The target was a phosphopantetheine-binding protein from Streptomyces.

Target sequence: MTDQQSSHNADGLYGRLIRLLGRRYHLETAQLTPDATFADLGLDSLAVEELLFIMPDVFGITTDEIPERGMTLGQLADWLRERGARS

Starting nanobody (numbered sequentially, as is the target): QVQLQESGGGLVQPGGSLRLSCAASGFTSDIRYVGWFRQAPGKEREFVAASLVARGLTNYADSVKGRFTISTDNAKNTVYLQMNSLNSGDTAVYYCAAKSGGIRRLFAPSEYDYWGQGTQVTVSS

Here is the predicted structure of the unmutated complex.
């Protein structure tokens, strides 16, 4: 029971990221692994550009940079953290 | 090759509203982003709002979020900025801008290919 509380770190920044992507792009949770790239998920350059416009509300960051298409989801979480995103 | 012309600026009381228009003409089919910037006397031109035209997605400077709305009417090749709850900090010349193709830095004026001549907005107490 108590170790279930400590595992809610999966609801941190990475967890928020995969929930955003799953809802926005109708992706299954099984597809949303740390090693997946946007290409692996079937997301094109326009989808990546769209993230720039929705991230401030979800993650509380201010950025005008476009994330690189070749990033994995793990790398994107790191990219967001570097820009001040909160768990 | 693309010409932008702002209109709708003027004098308005604090708390008031104003709607700016930006008419685009020329070879507009390649425009992917449209935006609004503003410049107060003695300050650098600053980002206000932008739209990814094909998707209708928008981004706003923190200082205007919730008060300003960017929109487009593609049939008229026109970009709008609805400004509500205006205050003295909104006094500036407002510029319409457009970008063909992809963009790397949404907030950077240097990224935008086309600019209007500006329209003055003055919020007086």

All structures and changes in binding described here came from computation, not experiment.

## Mutant 1

L52I+T58L+N59W+I103M altered binder Leu52, which lay against target Leu46, Glu50 and Phe53, and binder Asn59, which met Phe53 and hydrogen-bonded to the backbone of the target's own Leu52. Binder Thr58 and Ile103 were peripheral. When modeled, the combination appeared to impair binding severely. No reliable pose emerged, possibly because the new side chains fitted poorly around target Phe53.

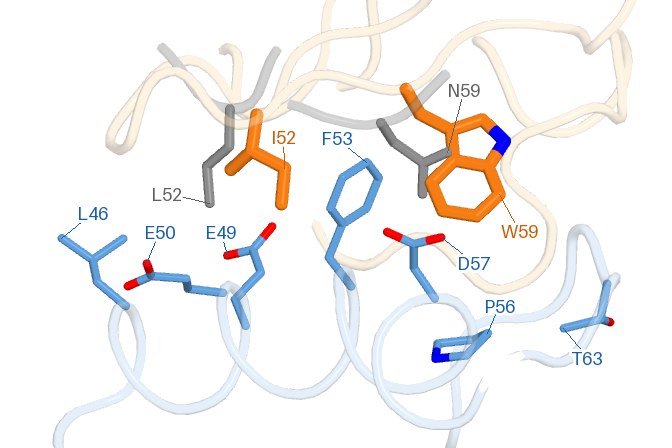
L52I and N59W near target Leu46, Glu50 and Phe53, with old side chains gray, new ones orange and target residues blue. Each close-up shows one of several predicted models, with close polar atoms joined by dashes; the text goes by what most predictions agree on, which may be fewer bonds.

## Mutant 2

In Y33Q+T58N+R105A+L106Y, binder Tyr33 had contacted target Glu49 and Phe53, while Thr58 only grazed Phe53. Binder Arg105 had formed salt bridges with target Asp64 and Glu65, and binder Leu106 had rested on Phe53 and Asp64. Predicted binding deteriorated sharply. The complex could not be placed with confidence, and the loss of both aromatic packing and charge pairing was a plausible cause.

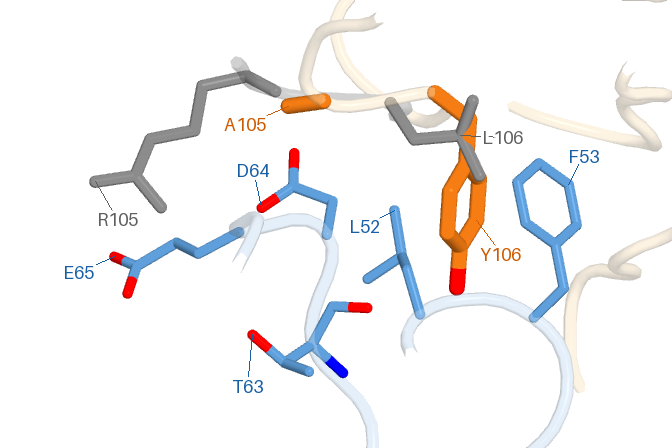
L106Y and R105A, laid onto the baseline pose, near target Phe53, Asp64 and Glu65.

## Mutant 3

G101Y+R104F changed the binder's CDR3 loop, where Gly101 had no persistent contact and Arg104 brushed target Asp64, Glu65 and Ile66. The computed affinity was much lower, and no dependable pose was found. Such faint original contacts did not explain the loss.

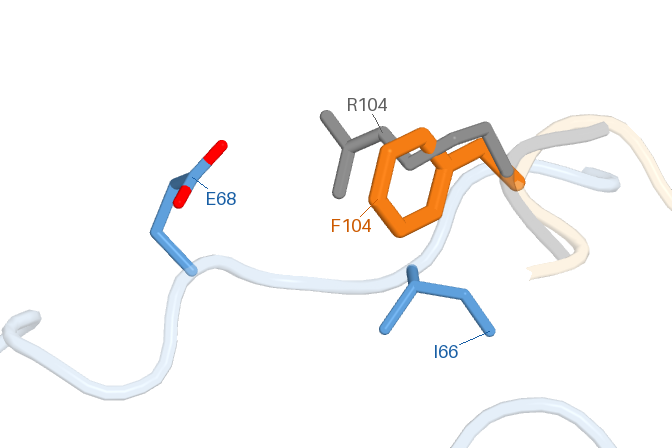
R104F, laid onto the baseline pose, beside target Ile66 and Glu68.

## Mutant 4

R32I+S51G+R105A+L106I replaced binder Arg32, salt-bridged to target Glu49, and binder Ser51, at the edge of target Phe53. It also replaced Arg105 and Leu106, which both met target Asp64. The mutant was predicted to bind more weakly. Its pose was uncertain, and removing positive charge opposite an acidic surface may have contributed.

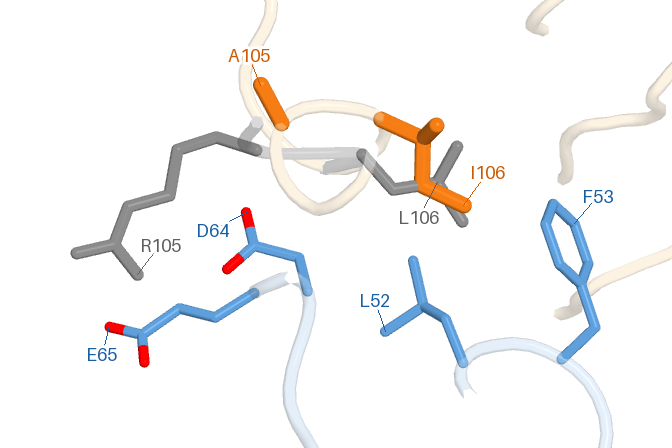
L106I and R105A, laid onto the baseline pose, near target Phe53, Asp64 and Glu65.

## Mutant 5

L52V+T58L shortened binder Leu52, which reached target Leu46, Glu50 and Phe53, and made the peripheral Thr58 hydrophobic. In the model, the pair appeared to impair binding and gave no trustworthy pose. Valine, like isoleucine in mutant 1, branches next to the backbone and may have fitted worse than leucine, although both mutants also carried T58L.

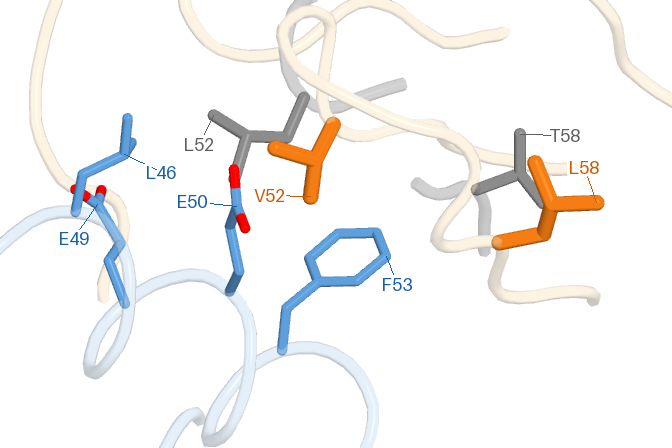
L52V and T58L with target Leu46, Glu49, Glu50 and Phe53.

## Mutant 6

S51N+L106I changed binder Ser51, which skimmed target Phe53, and binder Leu106, which lay on Phe53 and shared a backbone hydrogen bond with target Asp64. Modeled binding deteriorated. Asn51 made no lasting contact, while Ile106 touched target Phe53 and Ile66 but lost Asp64. Binder Arg104 gained a hydrogen bond to Ile66, but binder Asn59 and Phe107 lost theirs, suggesting that the loop had shifted away from Asp64.

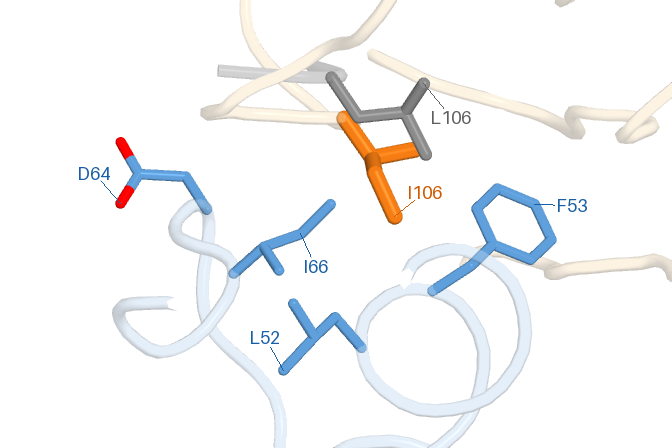
L106I among target Phe53, Asp64 and Ile66.

## Mutant 7

R55F+G101Y+F107H+A108S replaced binder Arg55, salt-bridged to target Glu50, and the noncontacting Gly101. Binder Phe107 had lain along target Thr62, Thr63 and Asp64, and Ala108 had grazed Asp64. The predicted affinity was higher, and all four mutations entered the baseline.

Phe55 lay against target Leu46 and Glu50, while Tyr101 contacted and hydrogen-bonded to target Arg69. His107 kept the backbone hydrogen bond to Asp64, and Ser108 stayed marginal. Binder Gly102 gained a backbone hydrogen bond to target Glu49, although binder Leu52, Leu57 and Asn59 each lost some contact. The wider reach of CDR3 may have outweighed these losses, but no mutation was isolated. G101Y had also been in mutant 3, so its effect probably depended on its partners.

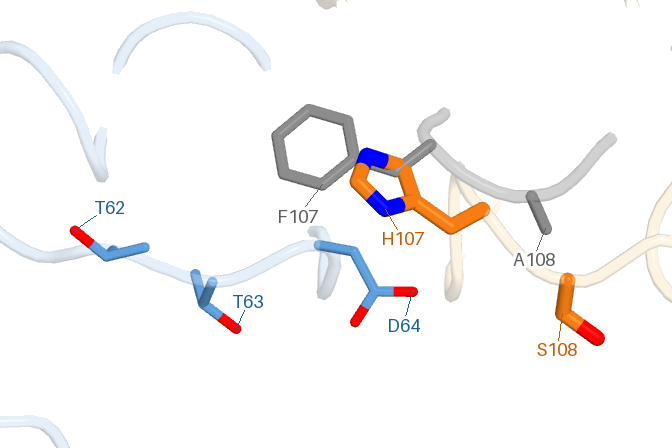
F107H and A108S beside target Thr62, Thr63 and Asp64.

## Mutant 8

In F55H+N59S+R105Y+L106P, binder Phe55 had covered target Leu46 and Glu50, and Asn59 had just reached target Phe53. Binder Arg105 and Leu106 had held target Asp64 by a salt bridge and a backbone hydrogen bond, respectively. The mutant was expected to bind far more weakly than the new baseline. No credible pose resulted. Tyrosine lacks a positive charge and proline a backbone NH, so both links to Asp64 may have been lost.

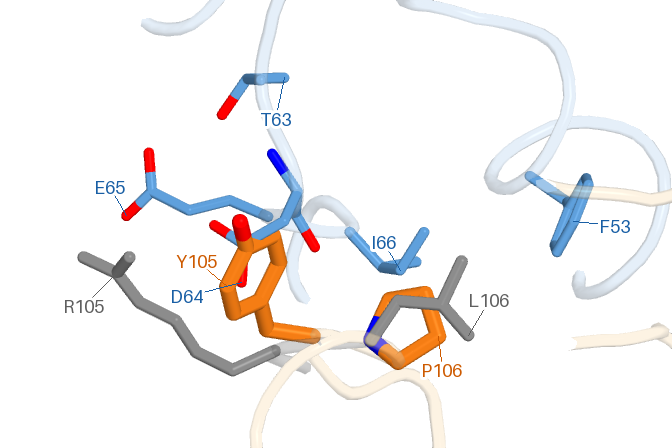
R105Y and L106P, laid onto the baseline pose, near target Phe53, Asp64 and Glu65.

## Mutant 9

R104D+R105Y removed neighboring binder arginines. Arg104 had paired with target Glu68 and bonded to the Ile66 backbone, while Arg105 had paired with target Asp64 and Glu65. Modeling indicated greatly impaired binding, with no settled pose. Beyond the lost salt bridges, the new aspartate was probably repelled by this acidic target loop.

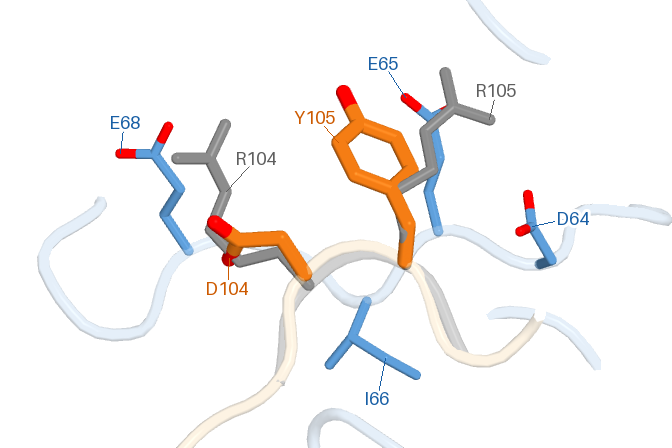
R104D and R105Y, laid onto the baseline pose, facing target Asp64, Glu65, Ile66 and Glu68.

## Mutant 10

R32I+F55R replaced binder Arg32, which contacted target Ser45, Leu46 and Glu49 but also sat near the like-charged target Arg69. It also reverted binder Phe55, which lay on Leu46 and target Glu50. Predicted binding improved, and this mutant became the baseline.

Ile32 made no stable contact. Arg55 retained the packing and restored the Glu50 salt bridge. Binder Leu52 and Leu57 gained contact with Glu49 and Glu50, respectively, and binder Tyr101 moved from Arg69 toward Ser45. The restored ion pair, relief of repulsion or both could have accounted for the gain. R32I had fared worse in mutant 4, where Arg105 and Leu106 were also replaced.

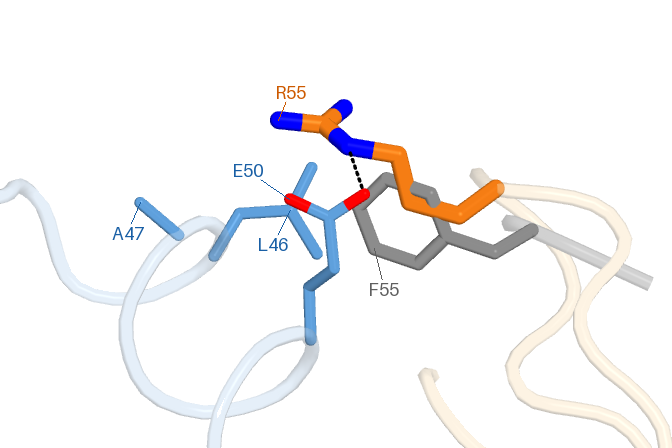
F55R with target Leu46, Ala47 and Glu50.

## Mutant 11

L57Y+L106P altered binder Leu57, which sat on target Glu50, Phe53 and Ile54, and binder Leu106, which met Phe53 and the target Asp64 backbone. The computed affinity was far lower. Tyr57 kept the packing and added hydrogen bonds to target Arg24 and Glu50. Pro106 touched Phe53 and target Ile66 but made no bond to Asp64. Binder His107 also lost its bond to Asp64, and binder Arg105 its salt bridge to target Glu65. The weakened hold on this loop probably outweighed the new bonds.

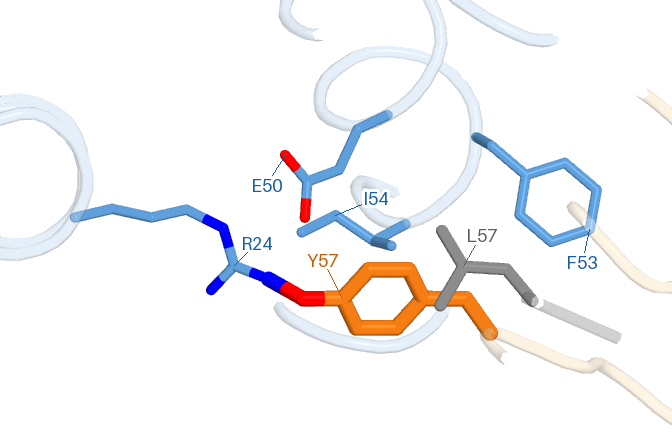
L57Y among target Arg24, Glu50, Phe53 and Ile54.

## Mutant 12

R104G+H107F replaced binder Arg104, then salt-bridged to target Glu65 and Glu68 and hydrogen-bonded to Ile66, and reverted binder His107, which contacted target Asp64. The mutant was predicted to bind much more weakly and could not be positioned reliably. Glycine removed side-chain contacts and may have loosened CDR3, although the reversion could also have mattered.

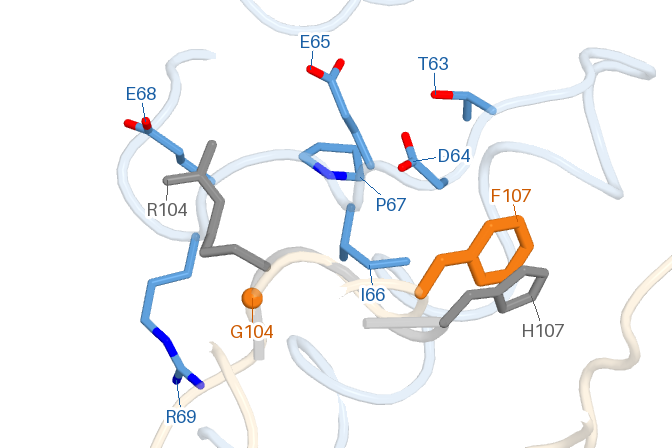
R104G and H107F along target Asp64, Glu65, Ile66 and Glu68.

## Mutant 13

L57Y+R105S changed binder Leu57, on target Glu50, Phe53 and Ile54, and binder Arg105, paired with target Asp64 and Glu65. The modeled pair appeared to impair binding. Tyr57 again bonded to target Arg24 and Glu50, while Ser105 offered a hydrogen bond to Asp64 in place of the salt bridges. Binder His107 lost its bond to Asp64, as in mutant 11. Lost charge pairing was a likely factor, but Tyr57 itself may have displaced the binder in both mutants.

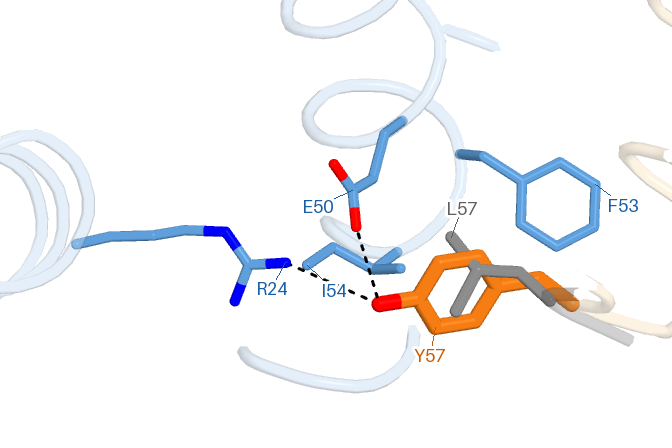
L57Y shown with target Arg24, Glu50, Phe53 and Ile54.

## Mutant 14

L52F+L106H replaced two binder leucines flanking target Phe53. Leu52 also touched target Glu49 and Glu50, and Leu106 bonded to the target Asp64 backbone. Predicted binding deteriorated greatly, leaving no convincing pose. Rigid rings may have fitted poorly in spaces that suited leucine.

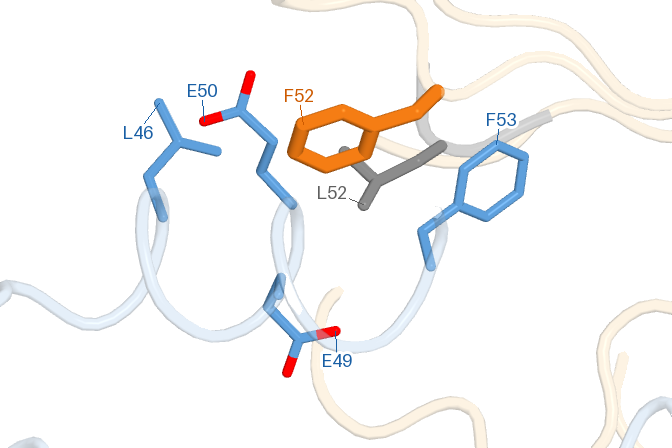
L52F near target Leu46, Glu49, Glu50 and Phe53.

## Mutant 15

Y101G+I103P+R104I+H107F changed binder Tyr101, which lay on target Ser45 and Glu49, and binder Ile103, which made a backbone hydrogen bond to target Arg69. Binder Arg104 had engaged target Glu65, Ile66 and Glu68, and His107 had met target Asp64. The expected affinity was much lower, and the pose was unresolved. Losing the tyrosine's packing and the arginine's salt bridges together may have left CDR3 poorly supported.

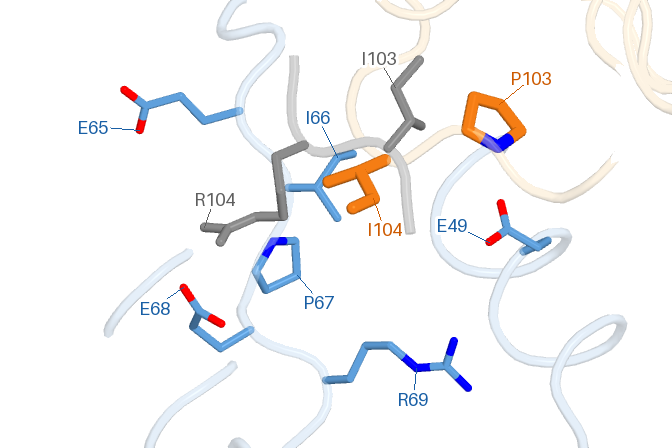
R104I and I103P near target Glu65, Ile66, Glu68 and Arg69.

## Mutant 16

I103P+R104F replaced binder Ile103, hydrogen-bonded to target Arg69, and binder Arg104, which paired with target Glu65 and Glu68 but lay close to the positive Arg69. The mutant was predicted to bind more strongly, and both mutations were kept.

Pro103 rested on target Pro67 and Glu68. Phe104 kept the backbone hydrogen bond to target Ile66 and packed against that residue. Binder Tyr33 also reached Ile66, and binder Tyr101 regained Arg69. Nonpolar packing, less repulsion and a stiffer loop may together have offset the lost salt bridges. Each mutation had appeared in an unfavorable combination (mutants 3 and 15), so the benefit seemed to depend on context.

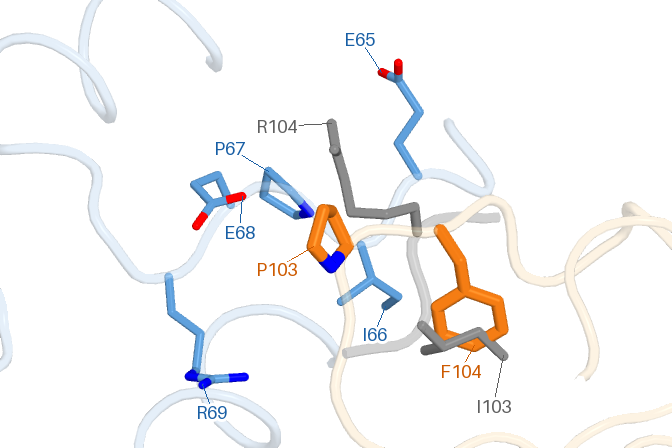
R104F and I103P against target Ile66, Pro67, Glu68 and Arg69.

## Final design and target preferences

Mutant 16 was the best design overall, with a confidently modeled interface and far better predicted binding than the start. It carried R32I+G101Y+I103P+R104F+F107H+A108S.

Final sequence: QVQLQESGGGLVQPGGSLRLSCAASGFTSDIIYVGWFRQAPGKEREFVAASLVARGLTNYADSVKGRFTISTDNAKNTVYLQMNSLNSGDTAVYYCAAKSYGPFRLHSPSEYDYWGQGTQVTVSS

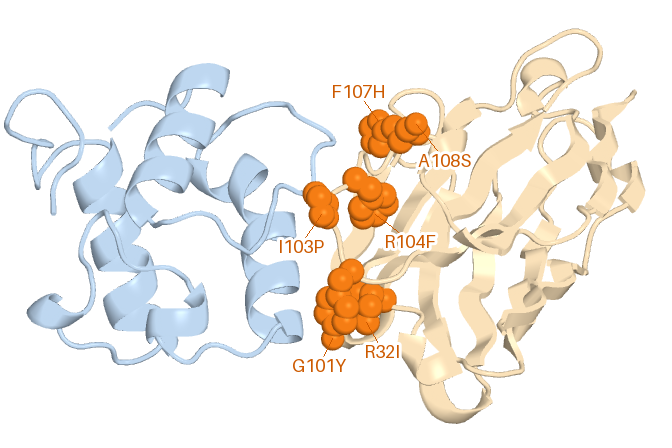
The final complex, with the target pale blue, the binder pale orange and side chains that differ from the start as orange spheres.

On the target helix spanning Ser45 to Ile54, the predictions favored binder Leu52, Leu57 and Leu106 around target Phe53. They also favored binder Tyr33 and the Gly102 backbone hydrogen-bonding to target Glu49, and binder Arg55 pairing with target Glu50.

Along the target loop from Asp64 to Arg69, they favored a positive side chain at binder position 105 for Asp64 and Glu65, with backbone hydrogen bonds from positions 104, 106 and 107. Binder Tyr101, Pro103 and Phe104 together supplied rings that covered target Ile66 through Arg69.

The predictions disfavored replacing binder Leu52, Arg105 or Leu106, enlarging Leu57 to tyrosine, and placing aspartate or glycine at position 104. Positive charge appeared useful opposite target Glu50, Asp64 and Glu65, but dispensable near target Arg69. Because every mutant combined mutations, these preferences remained inferences about individual positions.